Designing a minibinder against a cyanobacterial TonB-dependent receptor

The target is a TonB-dependent receptor from Cyanophyceae, possibly just one domain of it.

Target sequence: MPGWNVVASYTYIDATVTEDNNPDIVGSRLVGVPKHSASLWTTYEIQSGDLQGLGFGLGFNFVGERQGGLPNTFKVDSDFLTNAAMFYRRNNWRLQLNIDNLFDVENIEYVRNLRARGIYPGDPLTVRASVEYEF

Starting minibinder: EPYFLFAESDDEFRFIELEDPEGRFYSIFYIRDFGGPNAEMLARLERNPSGRKKLTVSLVVTLNPDQRDLAAEFIKQLLDIFERFAEALQ

Computed backbone of the complex, before any changes:
Amino acid sequence: MPGWNVVASYTYIDATVTEDNNPDIVGSRLVGVPKHSASLWTTYEIQSGDLQGLGFGLGFNFVGERQGGLPNTFKVDSDFLTNAAMFYRRNNWRLQLNIDNLFDVENIEYVRNLRARGIYPGDPLTVRASVEYEF
Amino acid sequence: EPYFLFAESDDEFRFIELEDPEGRFYSIFYIRDFGGPNAEMLARLERNPSGRKKLTVSLVVTLNPDQRDLAAEFIKQLLDIFERFAEALQ
């Protein structure tokens, strides 16, 4: 393991209705599909010394503005989430702590289809932890 | 057969012992919600083909804004449960 890892992604989707029997919806963007989205996850693990095996992670998720309704009648603002991790592995121990949505921002996980009321909030701050030992 | 994954309260733990083709033993415990935030703990014991055992206890808890002060209590419960299962393996 190199001690330093980075995973990043970016997605661009330009999705609009180009033809339909109902002309009022032509030109609308697909419901719930952001034009821009991105993610970043990076970790560092200390490779030597007394703290060898101790590591930290930081991540970001961006979901751009999304449209609701068909035709588009409302929109959901962009979301930006921050995640953090701390982990320790040494000898027979593996410890993990993750905090998802570290700043507990209100976010929208899912926007359904053609009805104006199809908005589903994402999870608030979530703690994930584990302790593992090999005998 | 190892005796290591028995929980004392059926209301809080479910004991499931599985044997897979590799000769490892798995026990899966589902820990009910703690009467507030959505929380789950899982204890898992594996036995490697070499005979070594690996105990993992994990926690996932989603905290509403009015429940954030409970995070430390859930982590304490994870450590307590880990200790209980570790003692049972001796």

All structures and binding outcomes here are computed predictions, and none has been checked by experiment.

The first trial makes the replacement Leu59→Phe in the starting design, our initial template, and predicted affinity decreases sharply. Leu59 lies in the binder's fifth strand, where its backbone hydrogen-bonds to the target's Ala129. With phenylalanine, the binder can no longer be placed reliably on the target. A rigid aromatic ring may be too bulky where the two strands meet, and the template keeps leucine.

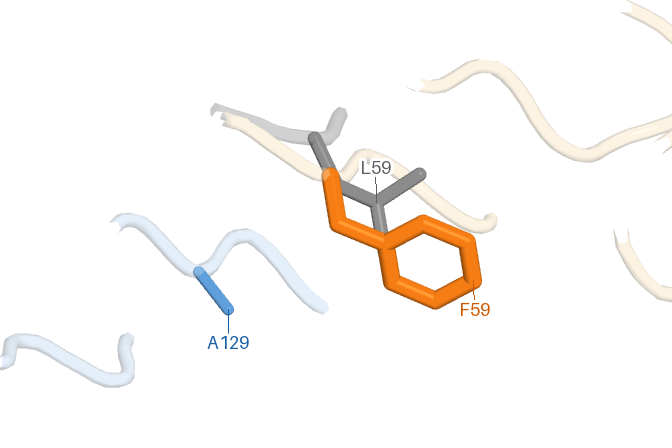
Leu59→Phe beside the target's Ala129, with the old side chain in gray, the new one in orange and target residues in blue. Here and below, any dashes link polar atoms that lie close in one sampled model; the text goes by what most predictions agree on, which may be fewer bonds.

Trial 2, Lys54→Arg, is predicted to boost binding. Near the start of the same binder strand, lysine rests against the target's Glu132. Arginine keeps that contact and forms salt bridges with both Glu132 and Glu134. Its longer reach and broad, positively charged tip plausibly suit these neighboring acidic side chains. This design becomes the template.

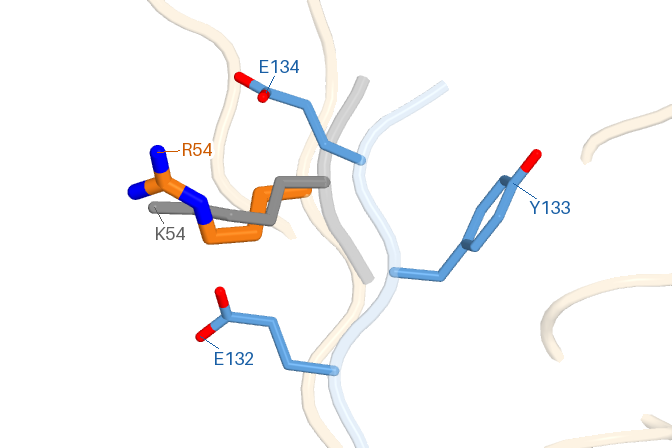
Lys54→Arg with the target's Glu132, Tyr133 and Glu134.

With Leu55→Phe in trial 3, predicted affinity is much lower. Either residue makes a backbone hydrogen bond to the target's Tyr133, and the binder's Leu45 even gains a contact with target Phe135. Farther along the strand, however, binder Thr56 loses its hydrogen bond to target Glu132, and binder Ser58 loses contact with target Ser130. The ring seems to fit only by disturbing its neighbors, so Leu55 stays.

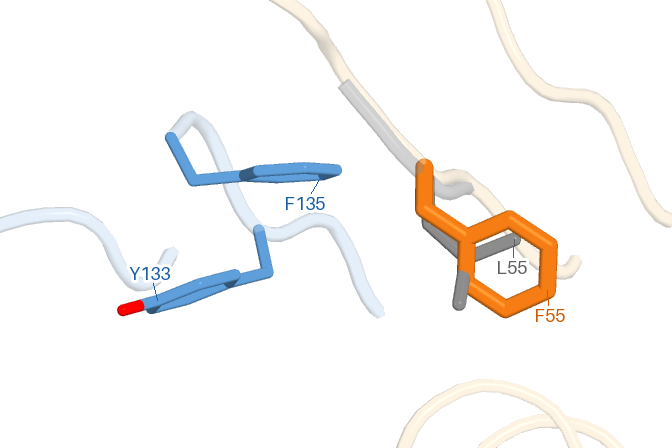
Leu55→Phe with the target's Tyr133 and Phe135.

Trial 4 repeats Leu59→Phe, now with Arg54 present, and is predicted to diminish binding greatly. Leucine pairs through its backbone with the target's Ala129, while the phenylalanine variant again has no dependable bound structure. The gain at position 54 evidently cannot make up for it, and the template is unchanged.

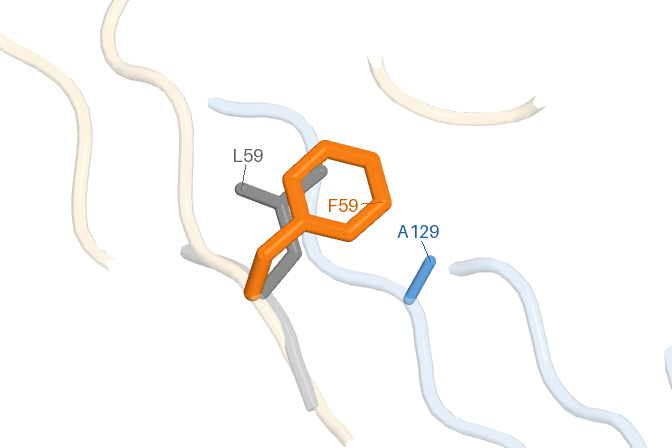
Leu59→Phe next to the target's Ala129.

In trial 5, Arg68→Glu causes a large decrease in predicted affinity. Arg68, in the binder's first helix, lies against Asp104 in a target loop and forms a salt bridge with it. Glutamate would remove that attraction and bring one negative charge toward another, which probably explains why the variant's position on the target becomes uncertain. Arginine is retained.

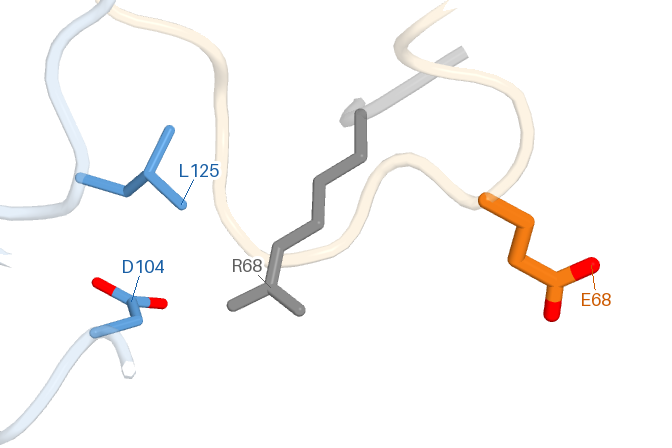
Arg68→Glu near the target's Asp104 and Leu125, with the variant overlaid on the earlier design's pose.

Predicted affinity also decreases steeply in trial 6, with Ala86→Glu. This alanine, farther along the binder's helix, only grazes the target's Phe135, yet the glutamate variant has no convincing binding mode. So light a contact does not explain the loss by itself. Perhaps a larger, charged side chain is poorly accommodated beside the hydrophobic ring. The template keeps Ala86.

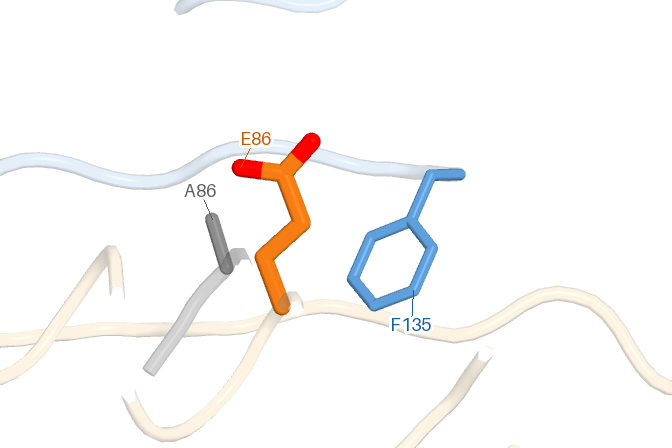
Ala86→Glu beside the target's Phe135.

Trial 7 introduces Phe82→Asn, and predicted affinity is far lower. From the binder's helix, Phe82 presses against the target's Trp93, Val131 and Tyr133, an aromatic and hydrophobic patch well matched to a phenyl ring. Asparagine is smaller and polar, and with it no trustworthy complex emerges. It likely leaves the patch poorly covered, so phenylalanine remains.

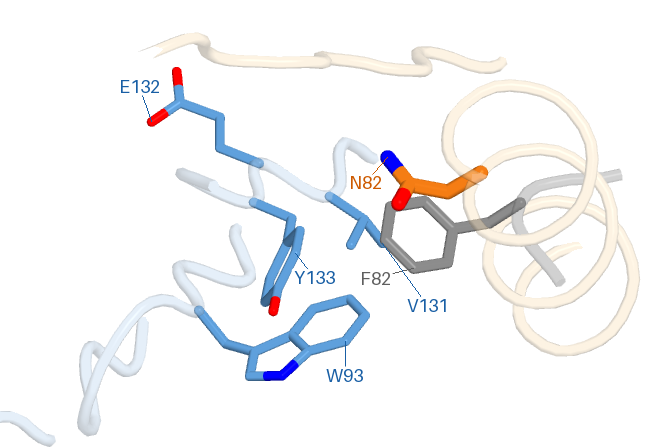
Phe82→Asn with the target's Trp93, Val131, Glu132 and Tyr133.

Pro65→His, in trial 8, is predicted to diminish binding substantially. Both residues make only glancing contact with the target's Asp104, so the contacts do not account for the result. Pro65 sits at the beginning of the binder's helix, where proline often helps set the backbone shape, and it may help position nearby Arg68. The replacement is discarded.

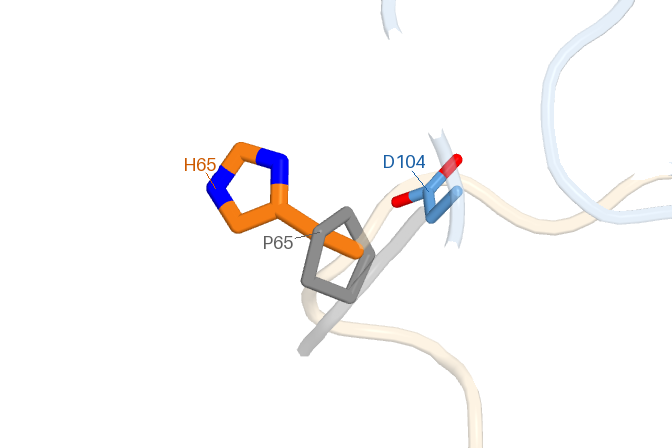
Pro65→His near the target's Asp104.

Trial 9 tests Thr62→Pro, and predicted affinity increases. At the end of the binder's fifth strand, the template's threonine touches target Thr126, whereas proline fits against both Thr126 and Pro124. Other contacts appear too: binder Leu59 now nestles against target Val127 and Ala129, and binder Arg68 against target Leu125.

Proline often disrupts strands because it cannot donate a backbone hydrogen bond. Here, though, those bonds to the target come from the binder's flanking Val61 and Leu63. The ring may therefore stiffen the end of the strand in a useful shape at little cost. The template now carries Lys54→Arg + Thr62→Pro.

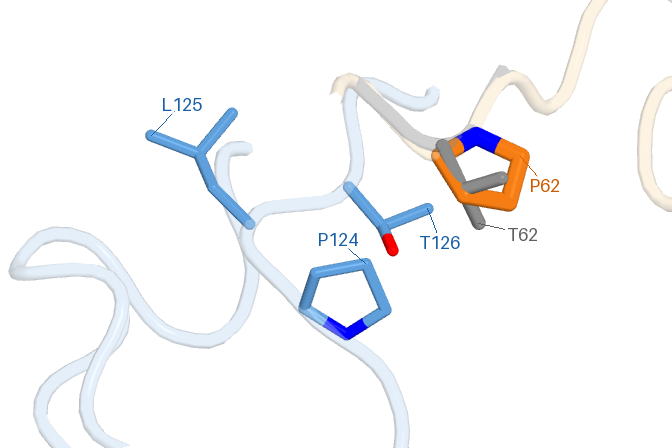
Thr62→Pro with the target's Pro124, Leu125 and Thr126.

Trial 10 returns to Leu59→Phe on this template, and predicted affinity is again much lower. This time there is a bound structure to inspect. Phenylalanine keeps leucine's backbone hydrogen bond and contact with the target's Ala129, but loses its contact with Val127. Taken with the earlier attempts, this suggests that leucine's branched shape fits here in a way a flat ring cannot. Leu59 stays.

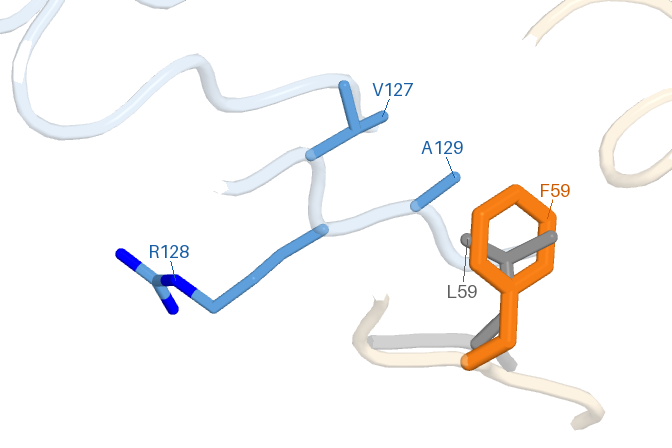
Leu59→Phe with the target's Val127, Arg128 and Ala129.

Arg54→Phe, in trial 11, leaves predicted affinity about the same. The binder gives up arginine's salt bridges to the target's Glu132 and Glu134, and the ring lies against Glu134 instead. This qualifies the lesson of trial 2, since a positive charge is apparently not essential here. Arginine and phenylalanine both reach Glu134, which lysine did not, so that reach may matter as much as charge. With no clear gain, the template keeps arginine.

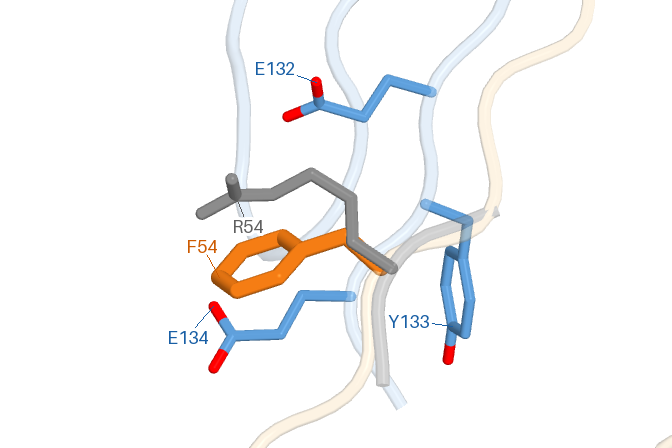
Arg54→Phe with the target's Glu132, Tyr133 and Glu134.

In trial 12, Leu55→Thr is predicted to diminish binding severely. Leucine's backbone hydrogen bond to the target's Tyr133 is one that threonine could make in principle, yet the variant cannot be placed with any certainty. Both a bulkier ring and a smaller polar residue have now fared badly at this position. Leucine's size and hydrophobicity may hold the binder strand in shape for pairing, and it is kept.

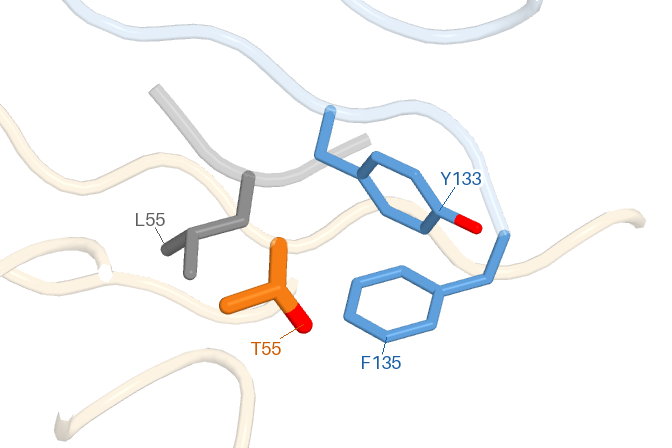
Leu55→Thr near the target's Tyr133 and Phe135, with the variant overlaid on the earlier design's pose.

Predicted affinity decreases with Leu63→Ala in trial 13. In the loop just after the binder strand, alanine preserves both the backbone hydrogen bond and the contact with target Leu125. The losses are elsewhere: binder Leu59 parts from target Val127, Pro62 from target Pro124, and Arg68 no longer lies snugly against target Asp104. Leucine's bulk seems to brace this end of the interface, and it stays in the template.

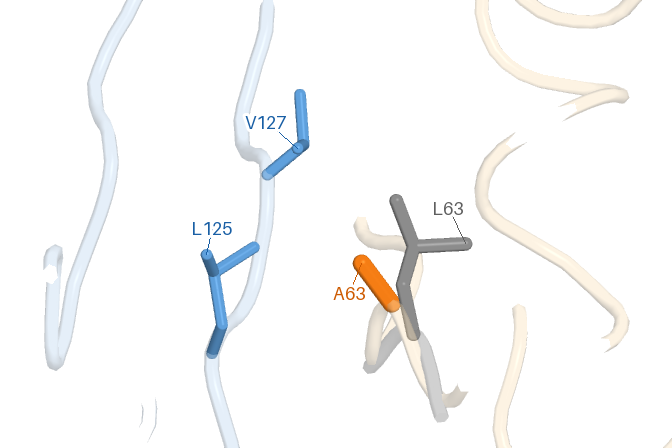
Leu63→Ala with the target's Leu125 and Val127.

Trial 14, Leu5→His, leaves predicted affinity essentially unchanged. The position is in a loop near the binder's N-terminus, and neither residue makes lasting contact with the target, so a neutral result is unsurprising. The replacement is not carried forward.

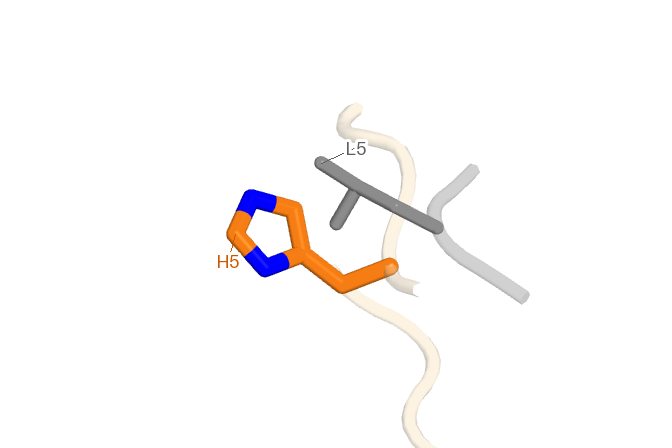
Leu5→His, with no target residue close enough to be drawn.

For Thr56→Asp in trial 15, predicted affinity is lower. Threonine, on the binder strand, hydrogen-bonds to the target's Glu132. Aspartate still touches that glutamate but trades the hydrogen bond for a close approach of like charges. Binder Leu59 also loses its side-chain contacts with target Val127 and Ala129, and binder Leu78 its contact with target Val131. Repulsion plausibly loosens the fit well beyond the replaced residue, and Thr56 is retained.

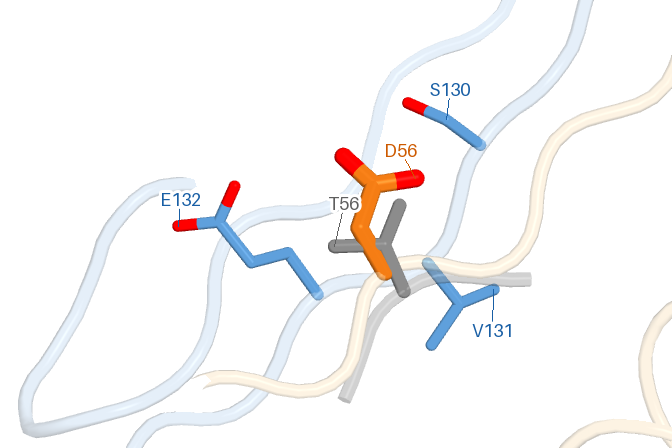
Thr56→Asp with the target's Ser130, Val131 and Glu132.

Trial 16, Val60→Ala, is predicted to diminish binding. Both residues touch the target's Arg128 from the binder strand, but the surroundings rearrange. Binder Phe74 gains contact with target Val127 and Ala129, and binder Leu78 with target Ser130. Meanwhile, Leu59 loses its fit against Val127 and Ala129, and Arg68 loses its close packing with target Asp104. Valine favors strand geometry more than alanine does, which may keep the original arrangement in place. The template keeps Val60.

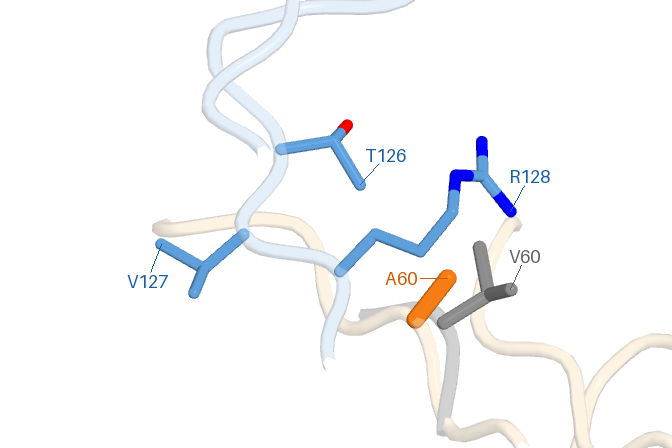
Val60→Ala with the target's Thr126, Val127 and Arg128.

The best design overall is the one from trial 9, Lys54→Arg + Thr62→Pro. Its predicted affinity is much higher than that of the starting design, and its interface is modelled with confidence.

Final minibinder: EPYFLFAESDDEFRFIELEDPEGRFYSIFYIRDFGGPNAEMLARLERNPSGRKRLTVSLVVPLNPDQRDLAAEFIKQLLDIFERFAEALQ

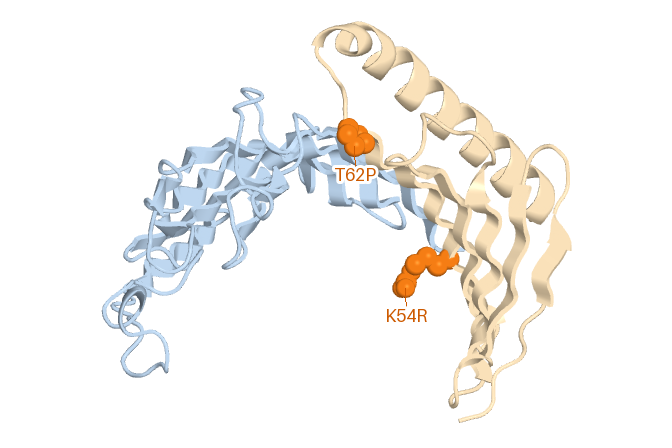
The final complex, with the target in pale blue, the binder in pale orange and the side chains that differ from the start as orange spheres.

For this target, the predictions favor a binder strand that pairs along the stretch from Leu125 to Phe135, with backbone hydrogen bonds from binder positions 53, 55, 57, 59, 61 and 63. Side chains matter even where the backbone makes the bond. Leucine is preferred at 55, 59 and 63, valine at 60, and proline at 62, beside the target's Pro124 and Thr126. Near the target's Glu132 and Glu134, the predictions favor a neutral hydrogen-bond donor such as threonine at binder position 56 and a large side chain at 54, where arginine and phenylalanine do about equally well. Binder Arg52 also forms a salt bridge with Glu134, though it was never varied.

The binder's helix supplies the rest of the interface. The predictions favor a positive charge at 68 facing target Asp104, an aromatic ring at 82 over target Trp93, Val131 and Tyr133, and keeping Pro65 and Ala86. Binder Leu78 and Leu89, also untested, add hydrophobic cover over the target's Ala129, Val131 and Phe135. The replacements to avoid, on these predictions, are acidic residues at 56, 68 or 86, phenylalanine at 55 or 59, small polar residues at 55 or 82, histidine at 65, and alanine at 60 or 63.